An antibody Fv against a DUF1488 domain-containing protein

The binder covers a surface of strands and loops on its target, a DUF1488 domain-containing protein from the pseudomallei group. Prolines lie there among acidic side chains and backbone groups available for hydrogen bonding. No binder described here has been made or tested, so all structures and binding effects are predictions.

Target sequence: MSVMKISFPQDPPPEYCARDLVVAFPALVDGEYVQCAITAEALEDHFGAASLKEDDLLTAFDLHRGKIEHAARRMLDEIGGKPVLLHSGFFRFLYE

Starting antibody: VH: QITLKESGPTLVKPTQTLTLTCTVSGFSLTDYGVHWIRQPPGKALEWLGVIWSDGSTDYNAAFMSRLTITKDNSKNQVVLTMNNMDPVDTATYYCARDSAVTLGFAYWGQGTLVTVSS VL: DIQMTQSPSSLSASVGDRVTITCKASQDISGYLAWYQQKPGKAPKLLIYDASKRHTGVPDRFSGSGYGTDFTFTISSLQPEDIATYFCQQTYSVHGTFGQGTKLEIK

A model of the two together, with the target as the first chain:
């Protein structure tokens, strides 16, 4: 297996998407963007978001960014650098 | 409300340096990067470059020898400087902000037409 | 650089017609494609992102599809206010290249 070079740029910053109920954030995989997202439910269930309001979701993301990016990296490695959605079920088993 | 507005000269002579300012509102330049894109009359949009929240830049290779993007975070201003203008550089110049949701440009300035002629 | 090729370059259609514009990428860009509408003298307006997702406030008659290299933009029932030039953009890389545009006119 080839080793992908994965990083998480600060720009554009994490952003709430009301349409999909996610916080979106980019990864760079071998220098190209790959969309990552974490569901509002996962942020509430596993990362202490006070509510499903945008500010609370972004606050939870920022406080736990390292853990969320680590989870995204693992998923990017597993699915070969394709777009990633981190939902509540993923974290339920990761932290058991 | 997020806004961007380009300002600067509308007429530049060949060989002169163009300086355009993008003034932003509704977001902080310490949080978001700002891109410059131009459109020659009747032609495709051309991405010129970006200045990121940390002040680092990326440029289109075709323009990087004569293009500089700088900013002043406290004034909410991003400045495009392009040296050695030529009539083929006649275009409408836009600044725009990207988005993690769309990865495209949801927010554009109104644009400013710059004509390069003697 | 990733090249984006749009077709047709211009198109005339009647109010109520179904309009289709295509965009082809020079390499696989997954679903990272945006569509813009630009009216004369105005900045581009984002209509579609991620190939198929409508941006906020965009009417249902605008849609997009595709994955990989071949992408399609559709207006299901053309309205008079849809007179504009339409551009695709690959959003796969920071240097997001644009298609050359399709000028749409009402006959």
């Amino acid at each position: 297996m080839s080793v992908m070079k994965i990083s998480f740029p600060q720009d554009p910053p994490p952003e709430y998407c009301a349409r999909d109920l996610v916080v979106a954030f980019p990864a760079l995989v071998d220098g190209e963007y790959v969309q990552c997202a974490i569901t509002a439910e996962a942020l509430e269930d596993h990362f202490g978001a006070a509510s499903l309001k945008e500010d609370d979701l972004l606050t939870a993301f920022d406080l736990h960014r390292g853990k969320i990016e680590h989870a995204a990296r693992r998923m990017l490695d597993e699915i070969g650098g394709k777009p990633v959605l981190l939902h509540s079920g993923f974290f339920r088993f990761l932290y058991e | 409300q997020i806004t961007l507005k380009e300002s600067g000269p509308t007429l530049v002579k060949p060989t002169q340096t163009l300086t355009l300012t993008c003034t932003v509102s509704g977001f902080s330049l310490t949080d978001y990067g700002v891109h410059w894109i131009r459109q020659p009359p009747g032609k495709a949009l051309e991405w010129l470059g970006v200045i990121w929240s940390d002040g680092s830049t990326d440029y289109n290779a075709a323009f990087m020898s004569r293009l500089t993007i700088t900013k002043d975070n406290s004034k909410n201003q991003v400045v495009l400087t392009m040296n050695n203008m030529d009539p083929v550089d006649t275009a409408t110049y836009y600044c725009a902000r990207d988005s993690a949701v769309t990865l495209g440009f949801a927010y554009w300035g109104q644009g400013t037409l710059v004509t390069v002629s003697s | 650089d990733i090249q984006m090729t749009q077709s047709p370059s211009s198109l005339s259609a009647s109010v109520g017609d179904r309009v289709t514009i295509t965009c082809k990428a020079s390499q696989d860009i997954s679903g990272y494609l945006a569509w813009y509408q630009q009216k004369p003298g105005k900045a581009p307006k984002l209509l579609i992102y991620d190939a198929s997702k409508r941006h906020t406030g965009v009417p249902d008659r605008f849609s997009g599809s595709g994955y990989g290299t071949d992408f399609t933009f559709t207006i299901s029932s053309l309205q008079p206010e849809d007179i504009a030039t339409y551009f695709c953009q690959q959003t796969y890389s920071v240097h997001g290249t644009f298609g050359q545009g399709t000028k749409l006119e009402i006959k």

The prefixes H: and L: mark the antibody's heavy and light chains, and residues without a prefix belong to the target. Numbering is sequential along each chain and follows no antibody scheme. Each mutant is built from and compared with the parent sequence, meaning the best design so far.

1. What do H:Arg97Tyr and H:Ser99Arg do in CDR-H3? Together they are predicted to impair binding severely. In the parent sequence, H:Ser99 hydrogen-bonds to Glu15 and H:Arg97 grazes it. The mutant cannot be placed reliably on the target, and neither substitution can be blamed alone.

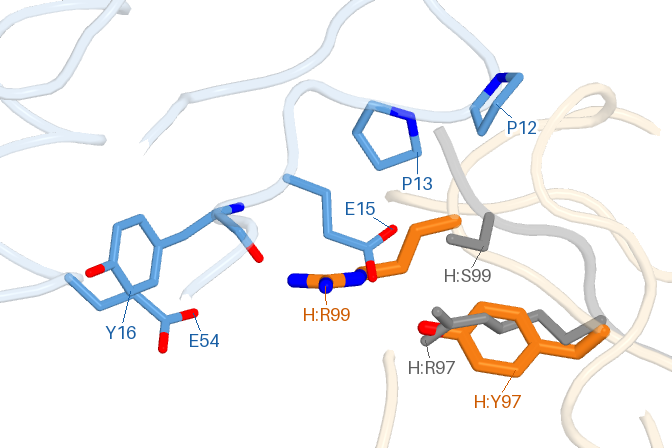
H:Arg97Tyr and H:Ser99Arg are overlaid on the parent's pose near Pro12, Pro13 and Glu15, with old side chains gray, new ones orange and target residues blue. Throughout, dashed lines are the polar contacts of just the one model drawn; the text goes by what most predictions agree on, which may be fewer bonds.

2. How does H:Gly33Asn fare in CDR-H1? It is predicted to be very harmful. The glycine lies just within reach of Asp11, but the mutant has no dependable bound structure, so contacts cannot explain the loss.

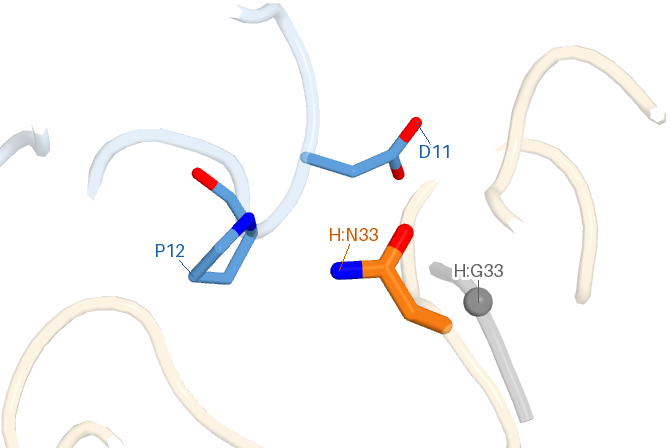
H:Gly33Asn is overlaid on the parent's pose beside Asp11 and Pro12.

3. What about H:Gly33Lys, paired with H:Asp98Leu in CDR-H3? This mutant is expected to be a stronger binder and becomes the parent sequence. The lysine forms a salt bridge and hydrogen bonds with Asp11, and also bonds to Tyr33. The leucine keeps the aspartate's contact with Pro12, plausibly suiting that nonpolar ring better. Nearby, H:Ala100 and H:Leu103 gain contact with Pro26, while H:Ser99 loses its bond to Glu15. Either substitution could carry the gain.

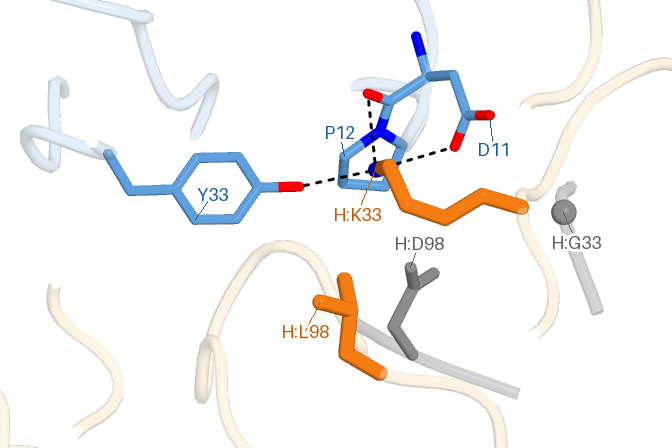
H:Gly33Lys and H:Asp98Leu appear with Asp11, Pro12 and Tyr33.

4. What follows from H:Tyr32Ser in CDR-H1? The substitution is predicted to impair binding. Tyrosine rests against Pro12 and Pro13, whereas serine only brushes Asp11 and Pro13. The prolines probably favor the broad face of a ring.

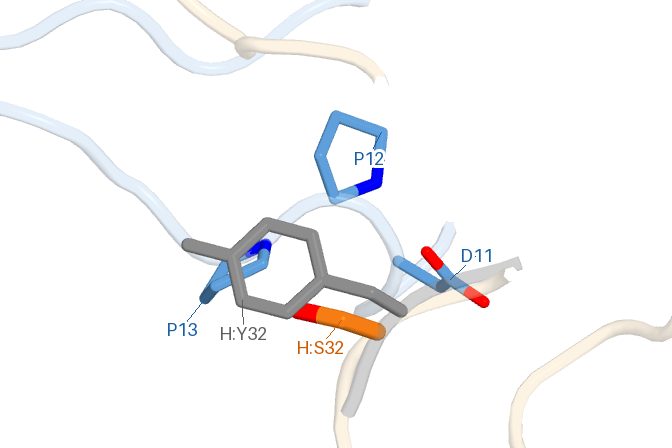
H:Tyr32Ser is shown beside Asp11, Pro12 and Pro13.

5. How does CDR-H3 respond to H:Val101Trp? A far weaker binder is expected. Valine fits against the strand residues Glu15 and Cys17 while its backbone bonds to Gln35. Tryptophan may be too bulky here, though the mutant gives no trustworthy complex to inspect.

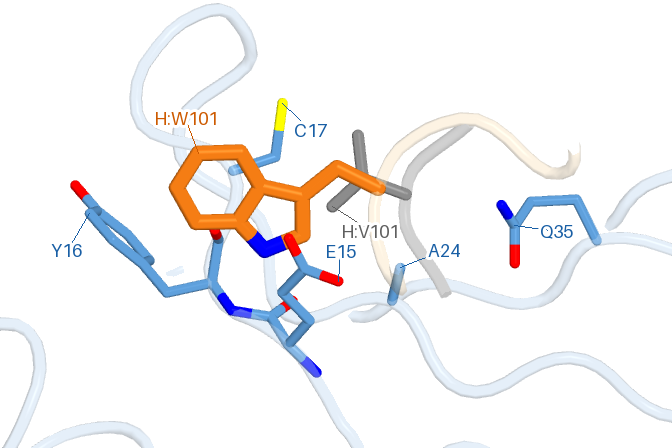
H:Val101Trp is overlaid on the parent's pose near Glu15, Cys17 and Gln35.

6. What happens with H:Val101Ser and, in CDR-L1, L:Tyr32His? The pair is predicted to be harmful. Serine hydrogen-bonds to Glu15 but gives up valine's contacts with Cys17 and Gln35. Histidine keeps tyrosine's bond to the Gln35 backbone but loses its packing against Val34, Gln35 and Pro83. Poorer packing at either site may outweigh the new bonds.

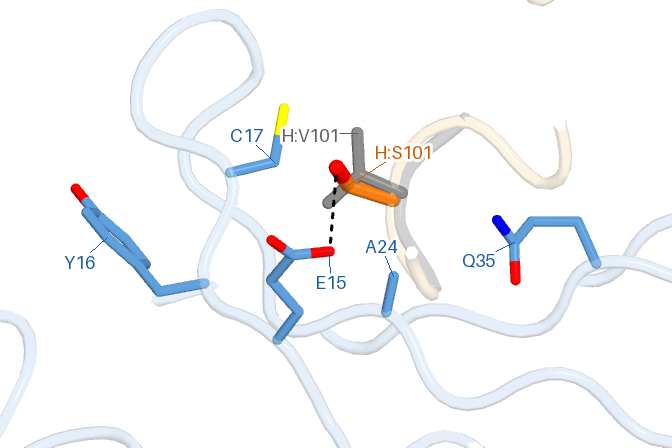
H:Val101Ser appears with Glu15, Cys17 and Gln35.

7. What does L:Tyr92Ser do in CDR-L3? It is predicted to improve binding and is carried forward. The backbone-to-backbone bond with Tyr33 survives, and where the ring leaned on Glu32, serine offers a hydrogen bond. A small polar side chain seems to suit this acidic stretch of strand.

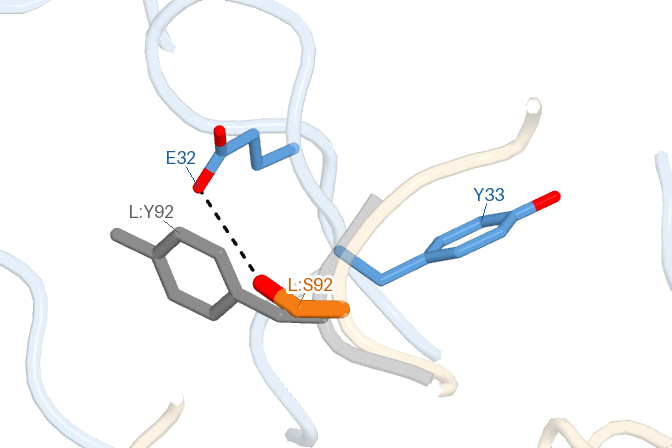
L:Tyr92Ser is shown beside Glu32 and Tyr33.

8. How does H:Val101Phe compare with the parent sequence? It is predicted to be very harmful. Phenylalanine retains the Cys17 contact and the backbone bond to Gln35, but no longer lies against Glu15. H:Ala100 also leaves Pro26, and new Glu15 contacts from other residues do not compensate. As with tryptophan, a large ring probably fits this site poorly.

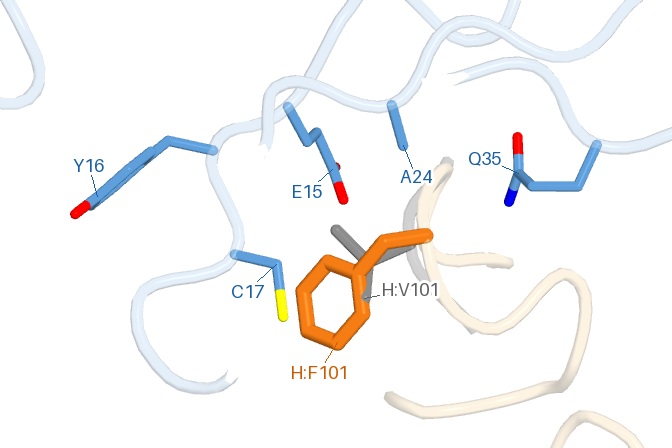
H:Val101Phe appears among Glu15, Cys17 and Gln35.

9. What is the effect of L:Ser52Leu in CDR-L2? It is predicted to be harmless but brings no clear benefit, so it is not kept. Neither side chain makes lasting contact with the target.

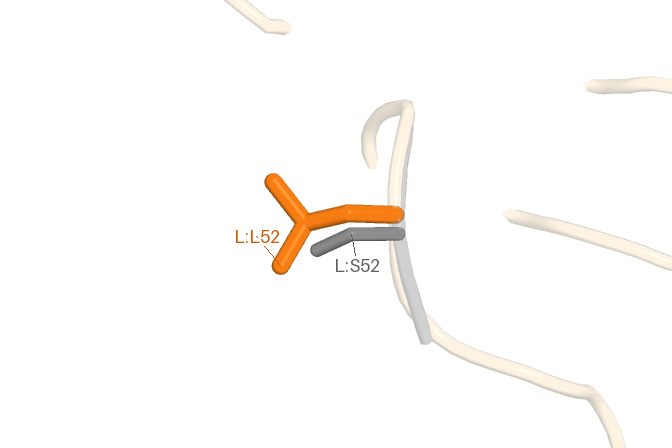
L:Ser52Leu is shown with no target residue close enough to draw.

10. What comes of L:Ile29Phe in CDR-L1? The substitution is predicted to be helpful and joins the parent sequence. Isoleucine makes no persistent contact, and phenylalanine only skims Glu32. However, neighboring L:Ser30 gains backbone and side-chain hydrogen bonds to Glu32 as L:Ser92 loses its own, and the H:Val101 backbone gains a bond to Glu15. The benefit may be indirect, through a reshaped loop.

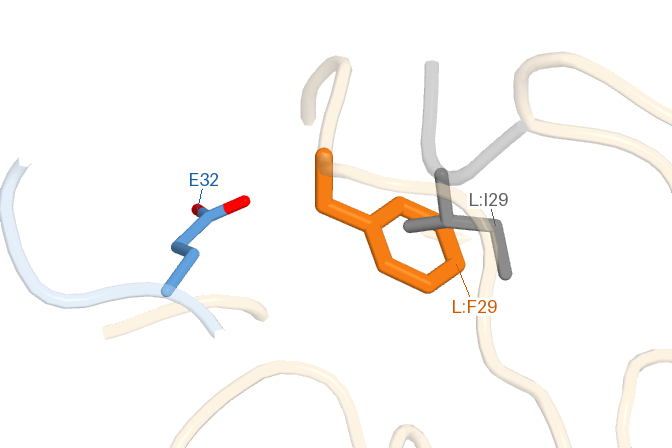
L:Ile29Phe is shown near Glu32.

11. How do H:Lys33Tyr and H:Ala100Met fare together? They are predicted to impair binding greatly. In the parent sequence, lysine pairs with Asp11, while alanine sits against Pro12 and Pro26 and bonds through its backbone to Glu15 and Gln35. No reliable complex emerges for the mutant. Methionine may crowd the prolines, but its effect cannot be separated from tyrosine's.

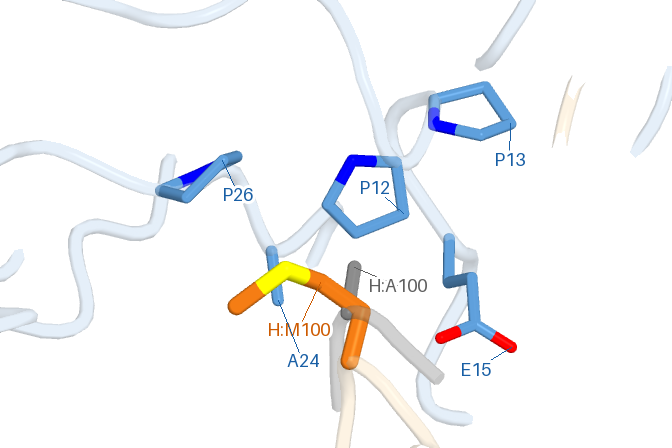
H:Ala100Met appears with Pro12, Glu15 and Pro26.

12. What do L:Tyr32Phe and, in CDR-L2, L:Lys53Asp change? This mutant is expected to be a much weaker binder. Phenylalanine preserves the ring's packing but lacks the hydroxyl, and the bond to the Gln35 backbone disappears. Aspartate trades lysine's salt bridge with Asp20 for one with Arg19, relieving a close approach of positive charges. L:Ser30 also loses a bond to Glu32. The new charge pair apparently cannot cover these losses, though either substitution could be responsible.

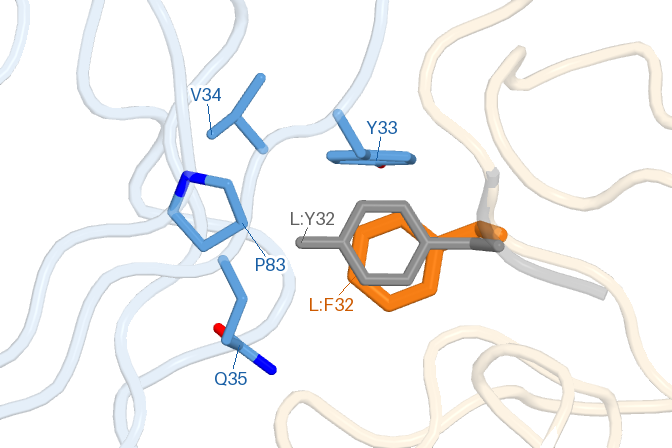
L:Tyr32Phe is shown with Tyr33, Val34, Gln35 and Pro83.

13. What does H:Leu103His do in CDR-H3? It is predicted to be very harmful. Leucine nestles against Pro26 and Tyr33, whereas histidine meets Gln35 instead. H:Leu98 loses Pro12, and H:Ala100 loses both Pro26 and its bond to Gln35. A polar ring at this nonpolar patch seems to unsettle much of the loop.

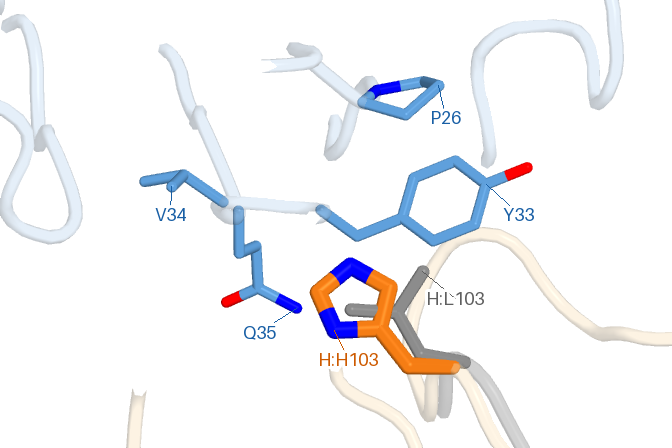
H:Leu103His appears beside Pro26, Tyr33 and Gln35.

14. How does CDR-L3 respond to L:Ser92Ile with L:Val94Leu? A weaker binder is expected. Isoleucine keeps the backbone bond to Tyr33, but leucine scarcely meets that residue, against which valine fitted. L:Ser30 loses its bonds to Glu32 and Tyr33, suggesting that one or both larger side chains disturb the neighboring loop.

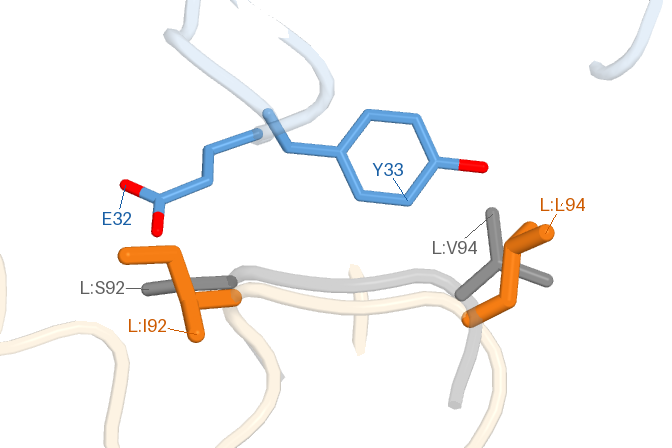
L:Ser92Ile and L:Val94Leu are shown with Glu32 and Tyr33.

15. What happens when L:Ser92Tyr restores the starting residue? The reversal is predicted to impair binding. Tyrosine adds packing and a hydrogen bond with Glu32, yet L:Ser30 loses its bonds to that residue and H:Val101 loses its backbone bond to Glu15. Serine may serve here partly by leaving Glu32 accessible.

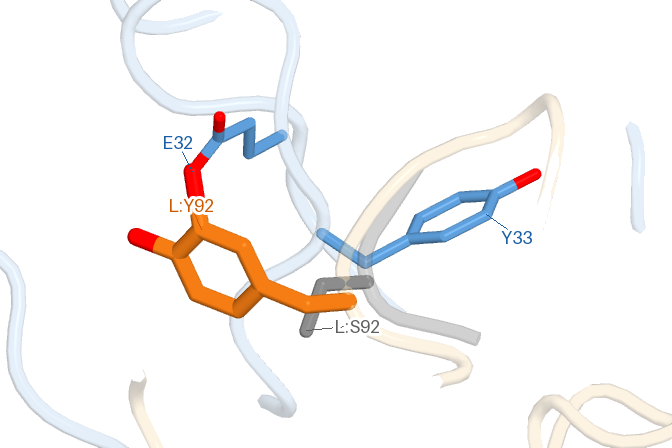
L:Ser92Tyr appears beside Glu32 and Tyr33.

16. What about H:Lys33Gly, combined with H:Ser56Asn in CDR-H2? The pair is predicted to improve binding, and both enter the parent sequence. Of lysine's contacts, glycine keeps only the backbone bond to Asp11, while H:Ser99 regains its bond to Glu15. Neither serine nor asparagine at H:56 engages the target steadily. The contacts do not readily explain the gain, but the lysine salt bridge appears dispensable in this setting.

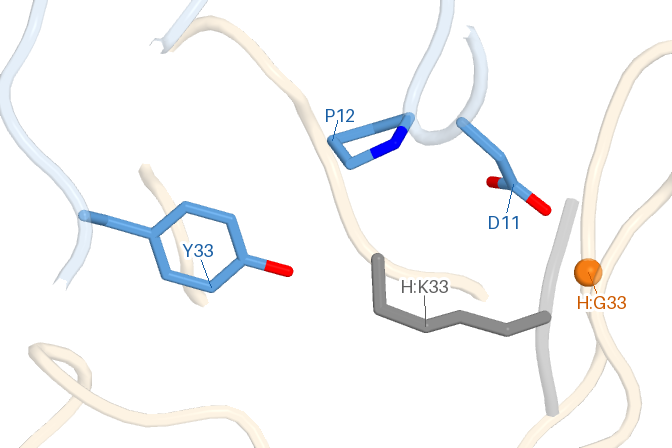
H:Lys33Gly is shown with Asp11, Pro12 and Tyr33.

17. What results from H:Asp31Ile in CDR-H1 together with H:Leu98Asp? Predicted binding is about unchanged, and the parent sequence stays. Isoleucine turns a glancing contact with Pro13 into packing, while aspartate at H:98 keeps Pro12 but loses Tyr33. A gain and a loss may cancel, or both effects may be small.

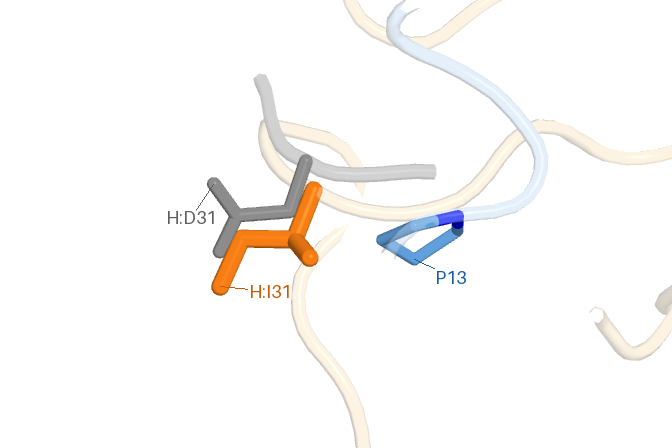
H:Asp31Ile appears next to Pro13.

The best design overall is mutant 16, which is expected to be a far stronger binder than the starting antibody and has a confidently modelled interface. It differs from the start by H:Ser56Asn, H:Asp98Leu, L:Ile29Phe and L:Tyr92Ser.

Final antibody: VH: QITLKESGPTLVKPTQTLTLTCTVSGFSLTDYGVHWIRQPPGKALEWLGVIWSDGNTDYNAAFMSRLTITKDNSKNQVVLTMNNMDPVDTATYYCARLSAVTLGFAYWGQGTLVTVSS VL: DIQMTQSPSSLSASVGDRVTITCKASQDFSGYLAWYQQKPGKAPKLLIYDASKRHTGVPDRFSGSGYGTDFTFTISSLQPEDIATYFCQQTSSVHGTFGQGTKLEIK

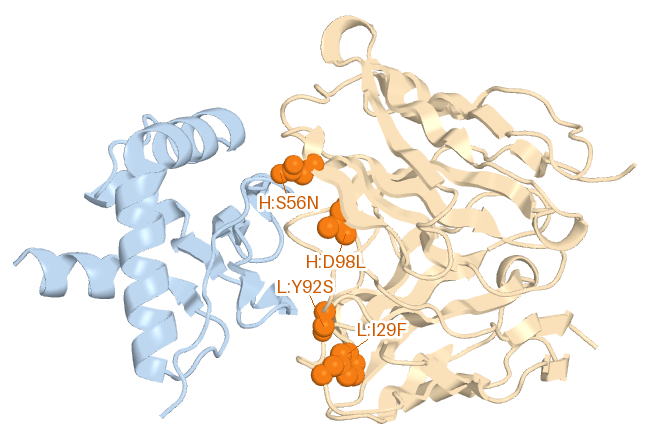
The whole final complex shows the target in pale blue and the binder in pale orange, with side chains that differ from the start as orange spheres.

Against this target, the predictions favor a CDR-H3 with compact nonpolar side chains. H:Ala100, H:Val101 and H:Leu103 cover Pro12, Cys17, Pro26 and Tyr33, while the loop's backbone and H:Ser99 supply hydrogen bonds to Glu15 and Gln35. H:Leu98 extends this packing, although its own contribution is never isolated. Alongside, the ring of H:Tyr32 covers Pro13, and H:Trp52, H:Ser53 and the H:Gly33 backbone hold Asp11.

In the light chain, the predictions favor a small serine at L:92 and phenylalanine at L:29, with L:Ser30 bonding to Glu32. They also support keeping L:Tyr32 at Gln35, L:Lys53 at Asp20 and L:Val94 at Tyr33, though that evidence comes from paired substitutions. They argue against large rings at H:101, histidine at H:103, serine at H:32, asparagine at H:33 and bulk at L:92.